Target: a DUF1491 family protein from Alphaproteobacteria.

Target sequence: MSAFIHKKGDPDAGAIFLELESDRDSVQLLHRRFDFDENEIWECLNKGEPQPAYIISEQIEREITSDPDCWVISVQDKQARNIFKLSSEV

Starting minibinder: GKRTFKLTLRKTKKGYWRVDKIDSDLENVLVLRPDLKNNKVTLLIFSEDSNDAMIVIADVLSYTKKDDEIDVTVEIDFDALQ

This is the structural model for those sequences.
């Protein structure tokens, strides 16, 4: 599965954000969290709803300002839901 | 074909697994999702000189888990990436 690195970060300390693009400016931003059982999961930051690309870009800028060492990785494949086991989707 | 790699994974301060050491010519690898219960690990593979990357689901052939370290042997089918 192909990906693009929008922003390289620190391999030891950087948080990783995934930008999932679907058709027609429908974009989700994901981050990693731990659930109750301490399982690592990917979770949508924008309340689980897709947003226009410009809104997600503004949120990415805020995340980079807060954590300059973070990674931002863009993926256009809807199969990413199954690969990353998104907690906010059915 | 298929190639086998040995990785050492360590926990970050936030408790996520990262690649600490690779016994191969792969230059840069991130762990996106460990799934050792299913013998899988999802990796981001890229080179320092490019922003193009590949996400692969690698098969775990074996692993030894210690407190903050996992020594893992993975198999990647590079023909399937084409």

All structures and outcomes here are computed rather than measured, with each mutation judged by its predicted interface.

## Round 1

Q: What do A53I and M54L, in the binder's fifth strand, do to the starting design?

A: The calculation strongly disfavors them. Binder Ala53 pairs its backbone with target Ala3 and lies against target Ala3 and Ile5, while binder Met54 rests on target Met1. The variant has no reliable pose. Isoleucine may be too bulky for the paired strands, though its effect cannot be separated from that of M54L.

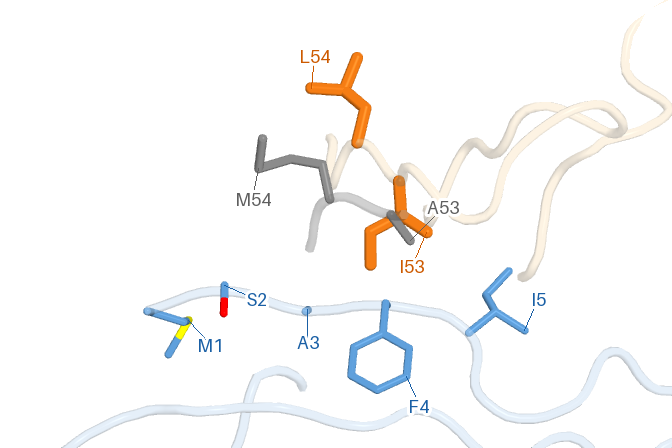
A53I and M54L, with old side chains in gray, new ones in orange and target Met1 through Ile5 in blue. These views use one predicted model apiece and draw its polar contacts as dashes; the text follows the consensus of the predictions, so the two can differ.

## Round 2

Q: How does L44N, in the fourth strand, fare together with A53Q?

A: The pair scores far below the starting design, which remains the incumbent. Binder Leu44 sits against target Ile5 and Ile73, and binder Ala53 shares that Ile5. The new contacts are uncertain, but both mutations bring polar amides to a hydrophobic patch, where they probably lack hydrogen-bond partners.

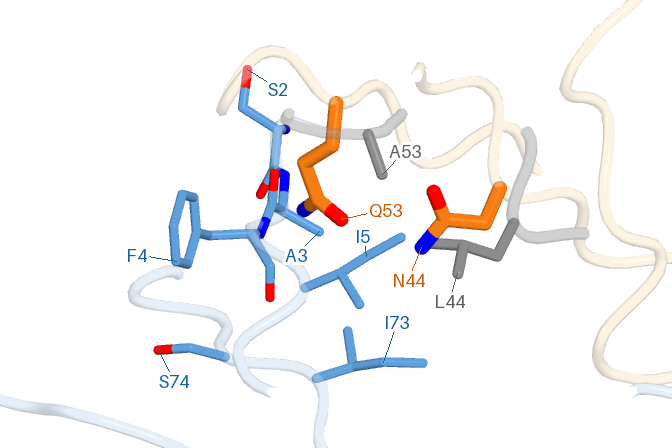
A53Q and L44N, overlaid on the earlier design's pose, near target Ala3, Ile5 and Ile73.

## Round 3

Q: What follows from N28G and V31L in the third strand, plus the loop mutations S50D and N51Y?

A: The set is favored, and all four mutations pass into the new incumbent. Binder Tyr51 keeps the asparagine's backbone pairing with target Ile5 and its contacts with target Phe4 and Ile5, and also reaches target Lys8. Binder Asp50 preserves a backbone hydrogen bond to that lysine, and position 28 still has no steady partner. Binder residue 31 loses its backbone bond to target Arg32, while binder Trp17 gains one to target Glu40. The tyrosine's broader surface may supply the gain, but it is not tested alone.

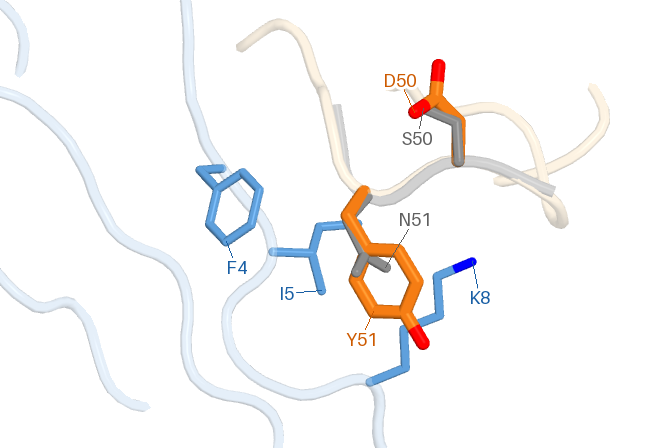
N51Y and S50D beside target Phe4, Ile5 and Lys8.

## Round 4

Q: How do the strand mutations L30V, L44R and M54F fare with E48A in a loop?

A: They are expected to hurt badly, and the variant cannot be placed with confidence. In the incumbent, Leu30 meets target Ile16 and Trp71, Glu48 bonds through its backbone to target Lys8, and Met54 grazes target Met1. A likely culprit is L44R, which would push a charge against target Ile5 and Ile73.

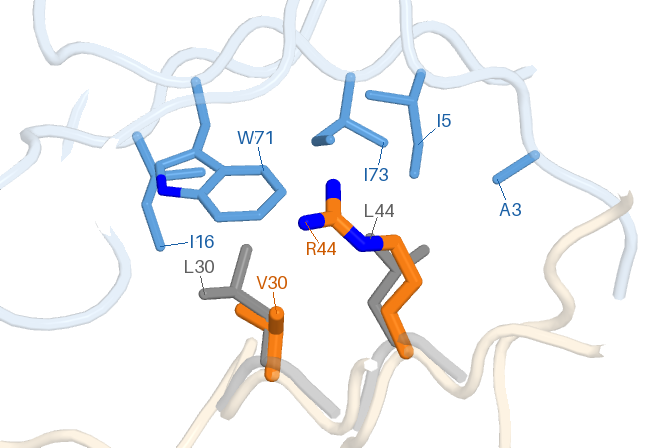
L44R and L30V, overlaid on the earlier design's pose, near target Ile5, Ile16, Trp71 and Ile73.

## Round 5

Q: Y16F removes a hydroxyl in the second strand, and F46Y adds one in the fourth. What is the result?

A: The variant scores above the incumbent and replaces it. Binder Phe16 gives up the tyrosine's hydrogen bond to the backbone of target Arg32, yet still lies against target Arg32, Arg33, Phe34 and Glu40, suggesting that the ring matters more than the hydroxyl. Binder Tyr46 retains target Ile5 and Trp71. New hydrogen bonds join binder Arg18 to the backbone of target Asp12, and the backbone of binder Ser47 to target Lys8, while binder Ala53 stops packing against target Ala3. Neither mutation can be credited alone.

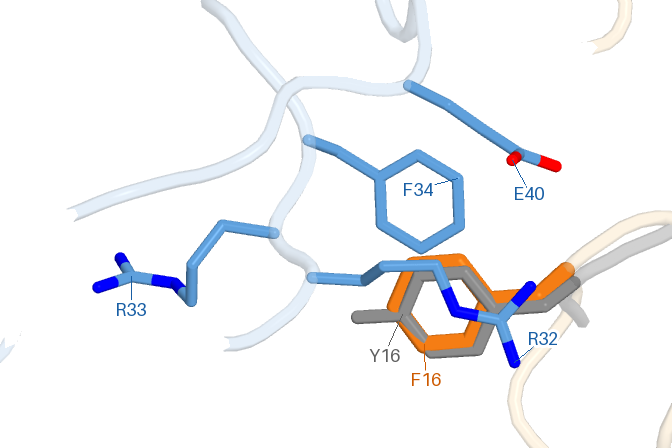
Y16F among target Arg32, Arg33, Phe34 and Glu40.

## Round 6

Q: What is the effect of two loop mutations, K66T and Q82N?

A: This pair is disfavored. Neither position holds a steady contact with the target, before or after. Binder Ile55 loses its packing against target Phe84, but the contacts do not explain how these mutations would cause that.

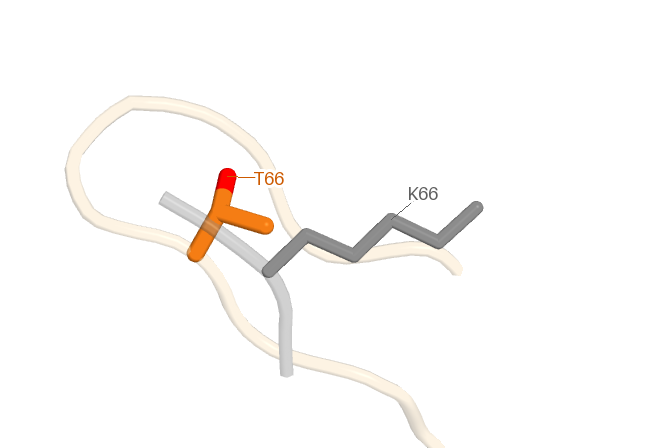
K66T, with no target residue near enough to draw.

## Round 7

Q: What happens when the strand mutations F16E, L44M and I55S join the loop mutation S47L?

A: The design scores far below the incumbent, and no dependable pose emerges. Binder Ile55 normally nestles among target Met1, Ala3, Val75 and Phe84, a hydrophobic site that serine would fill poorly. F16E removes a ring and could put a negative charge beside target Glu40. Either might explain the drop, and the other two mutations may contribute.

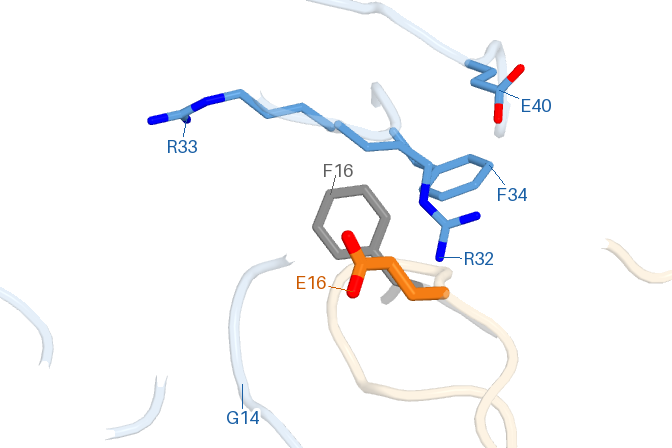
F16E near target Arg32, Arg33, Phe34 and Glu40.

## Round 8

Q: How does the incumbent respond to D49E in a loop and I57P in the fifth strand?

A: The mutations are expected to hurt. Binder Ile57 rests against target Ile83, which proline only brushes. Proline also lacks a backbone NH and may distort the strand. Binder residue 49 loses its faint contact with target Lys8, binder Asp50 loses its bond to that lysine, and binder Asp20 comes near the like charge of target Asp12.

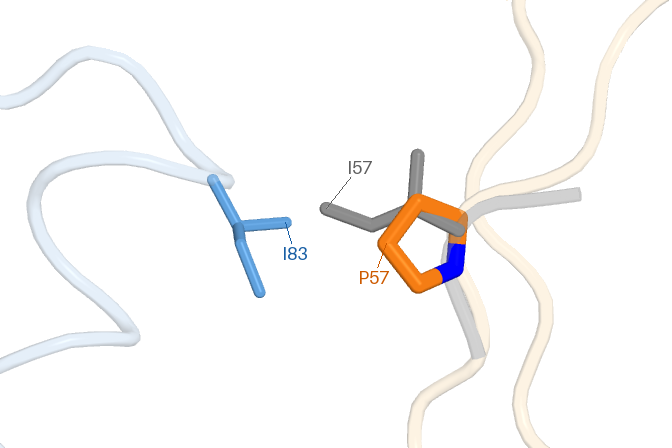
I57P beside target Ile83.

## Round 9

Q: What comes of R18K and D52V in strands, together with D50S and Y51D in a loop?

A: The variant scores about level with the incumbent, which stays. Binder Lys18 keeps the salt bridge to target Asp12, though not the bond to its backbone. Binder Ser50 and Asp51 keep their backbone bonds to target Lys8 and Ile5, respectively, but packing at 51 shrinks to target Phe4. Binder residue 52 remains marginal, and binder Arg33 picks up target Leu86. These positions may be tolerant because the salt bridge and the loop's backbone bonds survive.

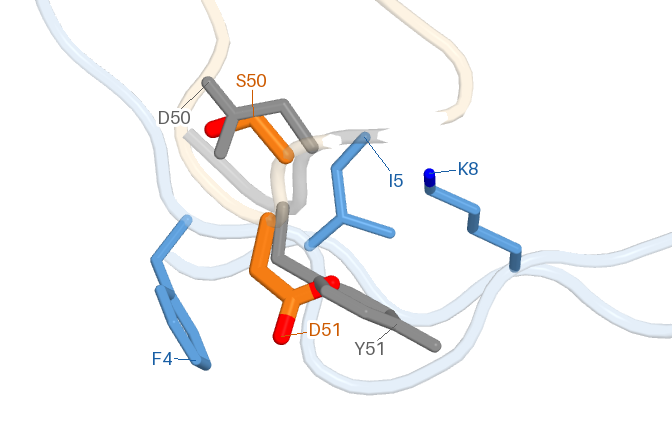
Y51D and D50S beside target Phe4, Ile5 and Lys8.

## Round 10

Q: Where do the loop mutations K14A and L36F, with D52E and A53I in the fifth strand, leave the design?

A: It is heavily disfavored, with no trustworthy pose. In the incumbent, Lys14 and Asp52 only skim the target, whereas Leu36 pairs its backbone with target Glu89 and touches target Val90. A53I recurs from round 1 with different companions, strengthening the suspicion that this position has little room.

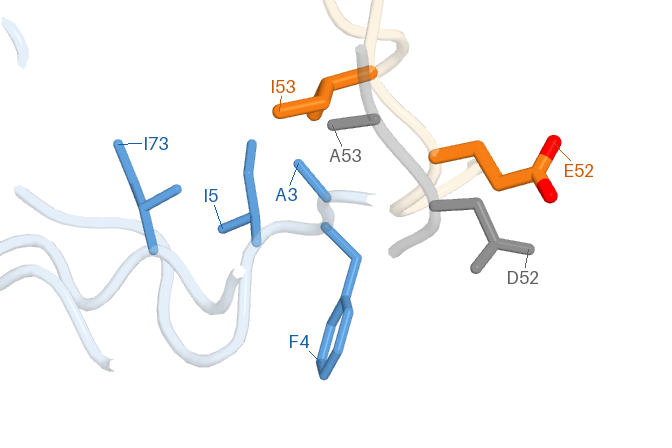
A53I and D52E near target Ala3, Phe4, Ile5 and Ile73.

## Round 11

Q: What do R33L in the third strand and D52Q in the fifth do?

A: Together they score below the incumbent. Binder Arg33 hydrogen-bonds to target Ser88 and to the backbones of target Ile83 and Ser87, and lies along target Ile83 and Phe84. Leucine's side chain cannot make such bonds and only grazes target Glu40, Trp42 and Ile83. Binder residue 52 keeps its light contacts, so the lost arginine network is the likelier cause.

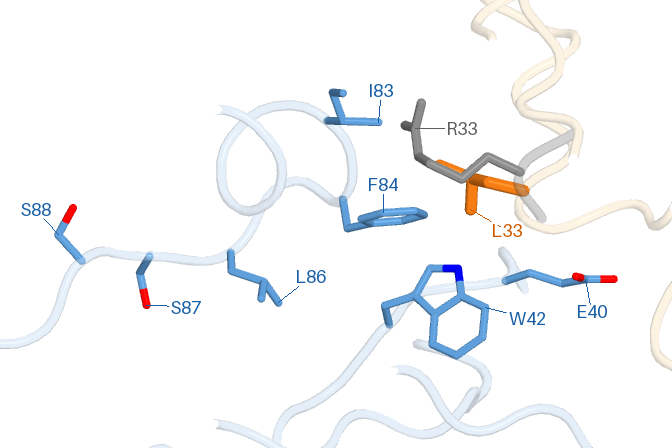
R33L with target Glu40, Trp42, Ile83, Phe84, Ser87 and Ser88.

## Round 12

Q: How does the loop mutation K37H fare alongside the strand mutations M54Y, K65R and I70L?

A: The calculation disfavors the set. Binder Lys37 holds target Glu89 through backbone pairing and a salt bridge, binder Lys65 bonds to the backbone of target Val90, and binder Ile70 brushes that valine. None of their replacements keeps a steady contact, and binder Tyr54 only skims target Met1 and Ser2. A looser hold on both ends of the target chain plausibly explains the result.

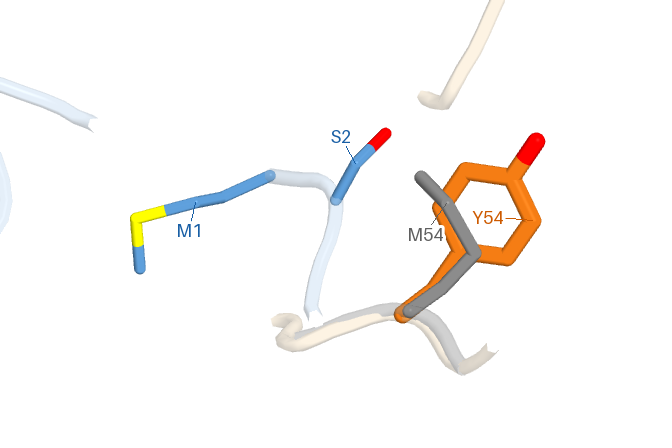
M54Y beside target Met1 and Ser2.

## Round 13

Q: What is predicted for L32I, in the third strand, combined with K37N?

A: The combination is expected to hurt. Binder Ile32 retains target Trp42 and Phe84 but loses the leucine's contact with target Ile16. Binder Asn37, which is uncharged, lets go of target Glu89, and binder Thr42 and Ile55 both lose target Phe84. Altered side-chain branching, the missing salt bridge or both could be responsible.

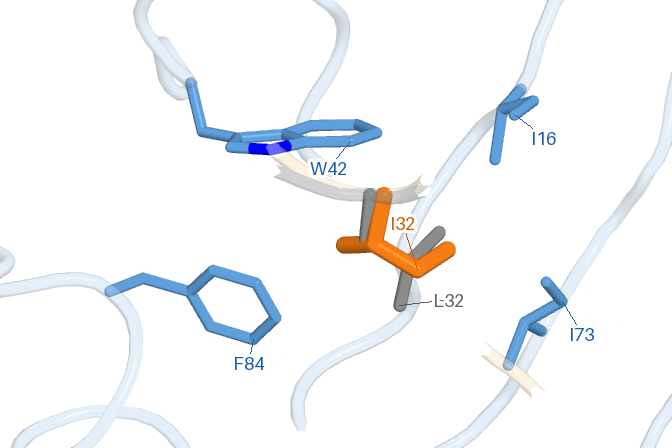
L32I among target Ile16, Trp42, Ile73 and Phe84.

## Round 14

Q: How do F16I and M54L compare with the incumbent?

A: They score far below it. Binder Ile16 keeps target Arg32, Phe34 and Glu40 but loses target Arg33, and binder Arg18 loses its salt bridge to target Asp12. Binder Leu54 only brushes target Met1 and Ser2, while binder Leu31 gains a backbone bond to target Arg32. A flat ring at 16 may help seat this region, although M54L could share the blame.

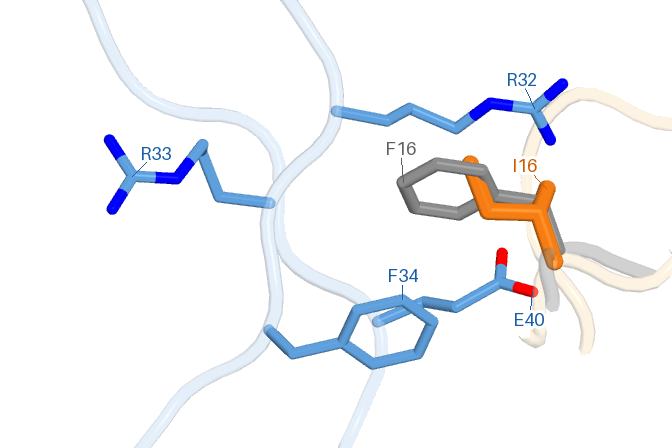
F16I among target Arg32, Arg33, Phe34 and Glu40.

## Round 15

Q: What about F16L paired with K37F?

A: The calculation strongly disfavors this pair. Binder Leu16 reaches only target Phe34 and Glu40, and binder Phe37 has no steady hold on target Glu89. Binder Arg18 leaves target Asp12, bonding to the backbone of target Gly14 and approaching the positive charge of target Arg32. Both aliphatic replacements at 16 thus coincide with losing the same salt bridge, suggesting that hydrophobicity alone does not replace the ring.

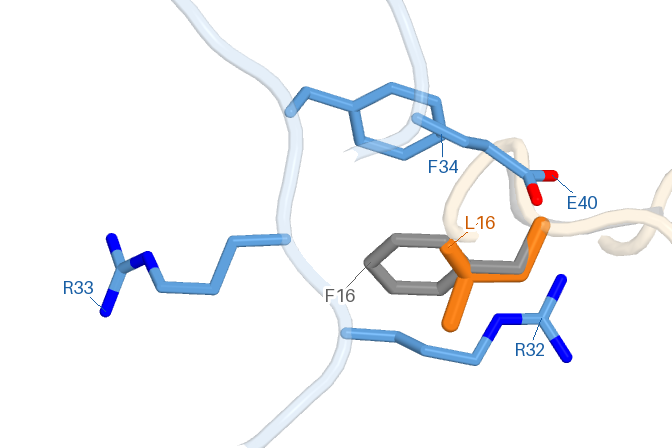
F16L among target Arg32, Arg33, Phe34 and Glu40.

## Round 16

Q: What results from D35F in the third strand and A53V in the fifth?

A: They are expected to hurt considerably. Binder residue 35 trades a hydrogen bond to the backbone of target Glu89 for packing against target Ser87. Binder Val53 keeps its backbone pairing and touches more of the target, at Ala3, Phe4 and Ile5. However, binder Leu44, Thr42 and Ser47 lose their respective contacts with target Ile5, Phe84 and Lys8. Even valine may crowd the site, though D35F prevents a firm assignment.

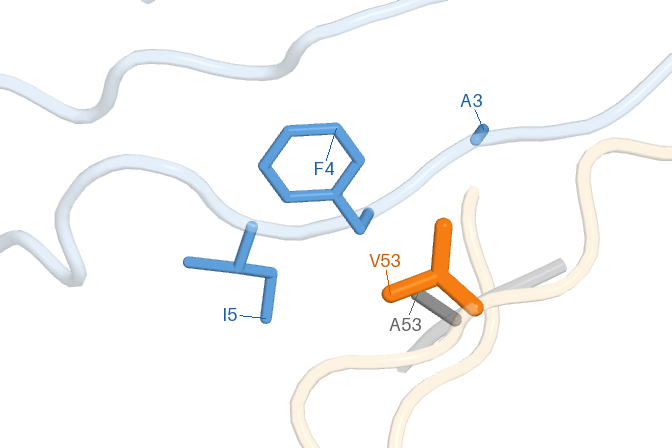
A53V beside target Ala3, Phe4 and Ile5.

## What the predictions favor

The best design is the incumbent from round 5, which carries Y16F, N28G, V31L, F46Y, S50D and N51Y. It scores far above the start, and its interface is predicted with confidence.

Final sequence: GKRTFKLTLRKTKKGFWRVDKIDSDLEGVLLLRPDLKNNKVTLLIYSEDDYDAMIVIADVLSYTKKDDEIDVTVEIDFDALQ

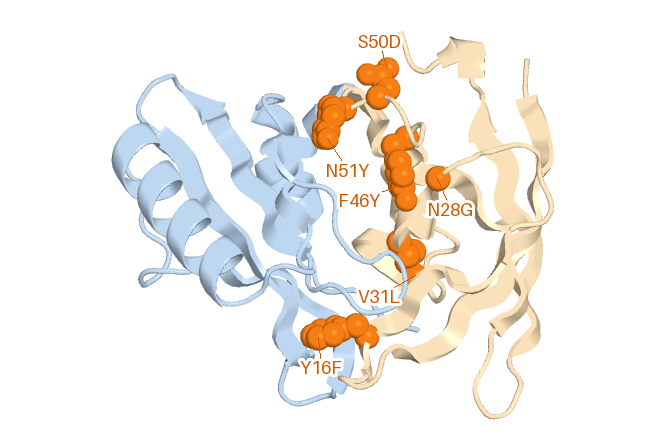
The final complex, with the target in pale blue, the binder in pale orange and side chains that differ from the start as orange spheres.

Every round changes more than one residue, so preferences at single positions are inferences. The predictions favor a binder whose backbone at 51, 53 and 55 pairs with target Ile5, Ala3 and Met1, with a small alanine at 53. Around this pairing, binder Leu30, Leu32, Leu44, Tyr46, Ile55 and Ile57 cover a hydrophobic surface that includes target Ile5, Ile16, Trp71, Ile73, Ile83 and Phe84.

They also favor an aromatic ring at binder position 16 against target Arg32 through Phe34, a positive charge at 18 for target Asp12, arginine at 33 for its hydrogen bonds, and lysines at 37 and 65 for target Glu89 and Val90. Binder side chains at 50 through 52 appear more forgiving. The changes to avoid are added bulk at 53, polar or charged residues at 44 and 55, nonaromatic residues at 16, proline at 57, and replacements that release the target's C-terminal tail.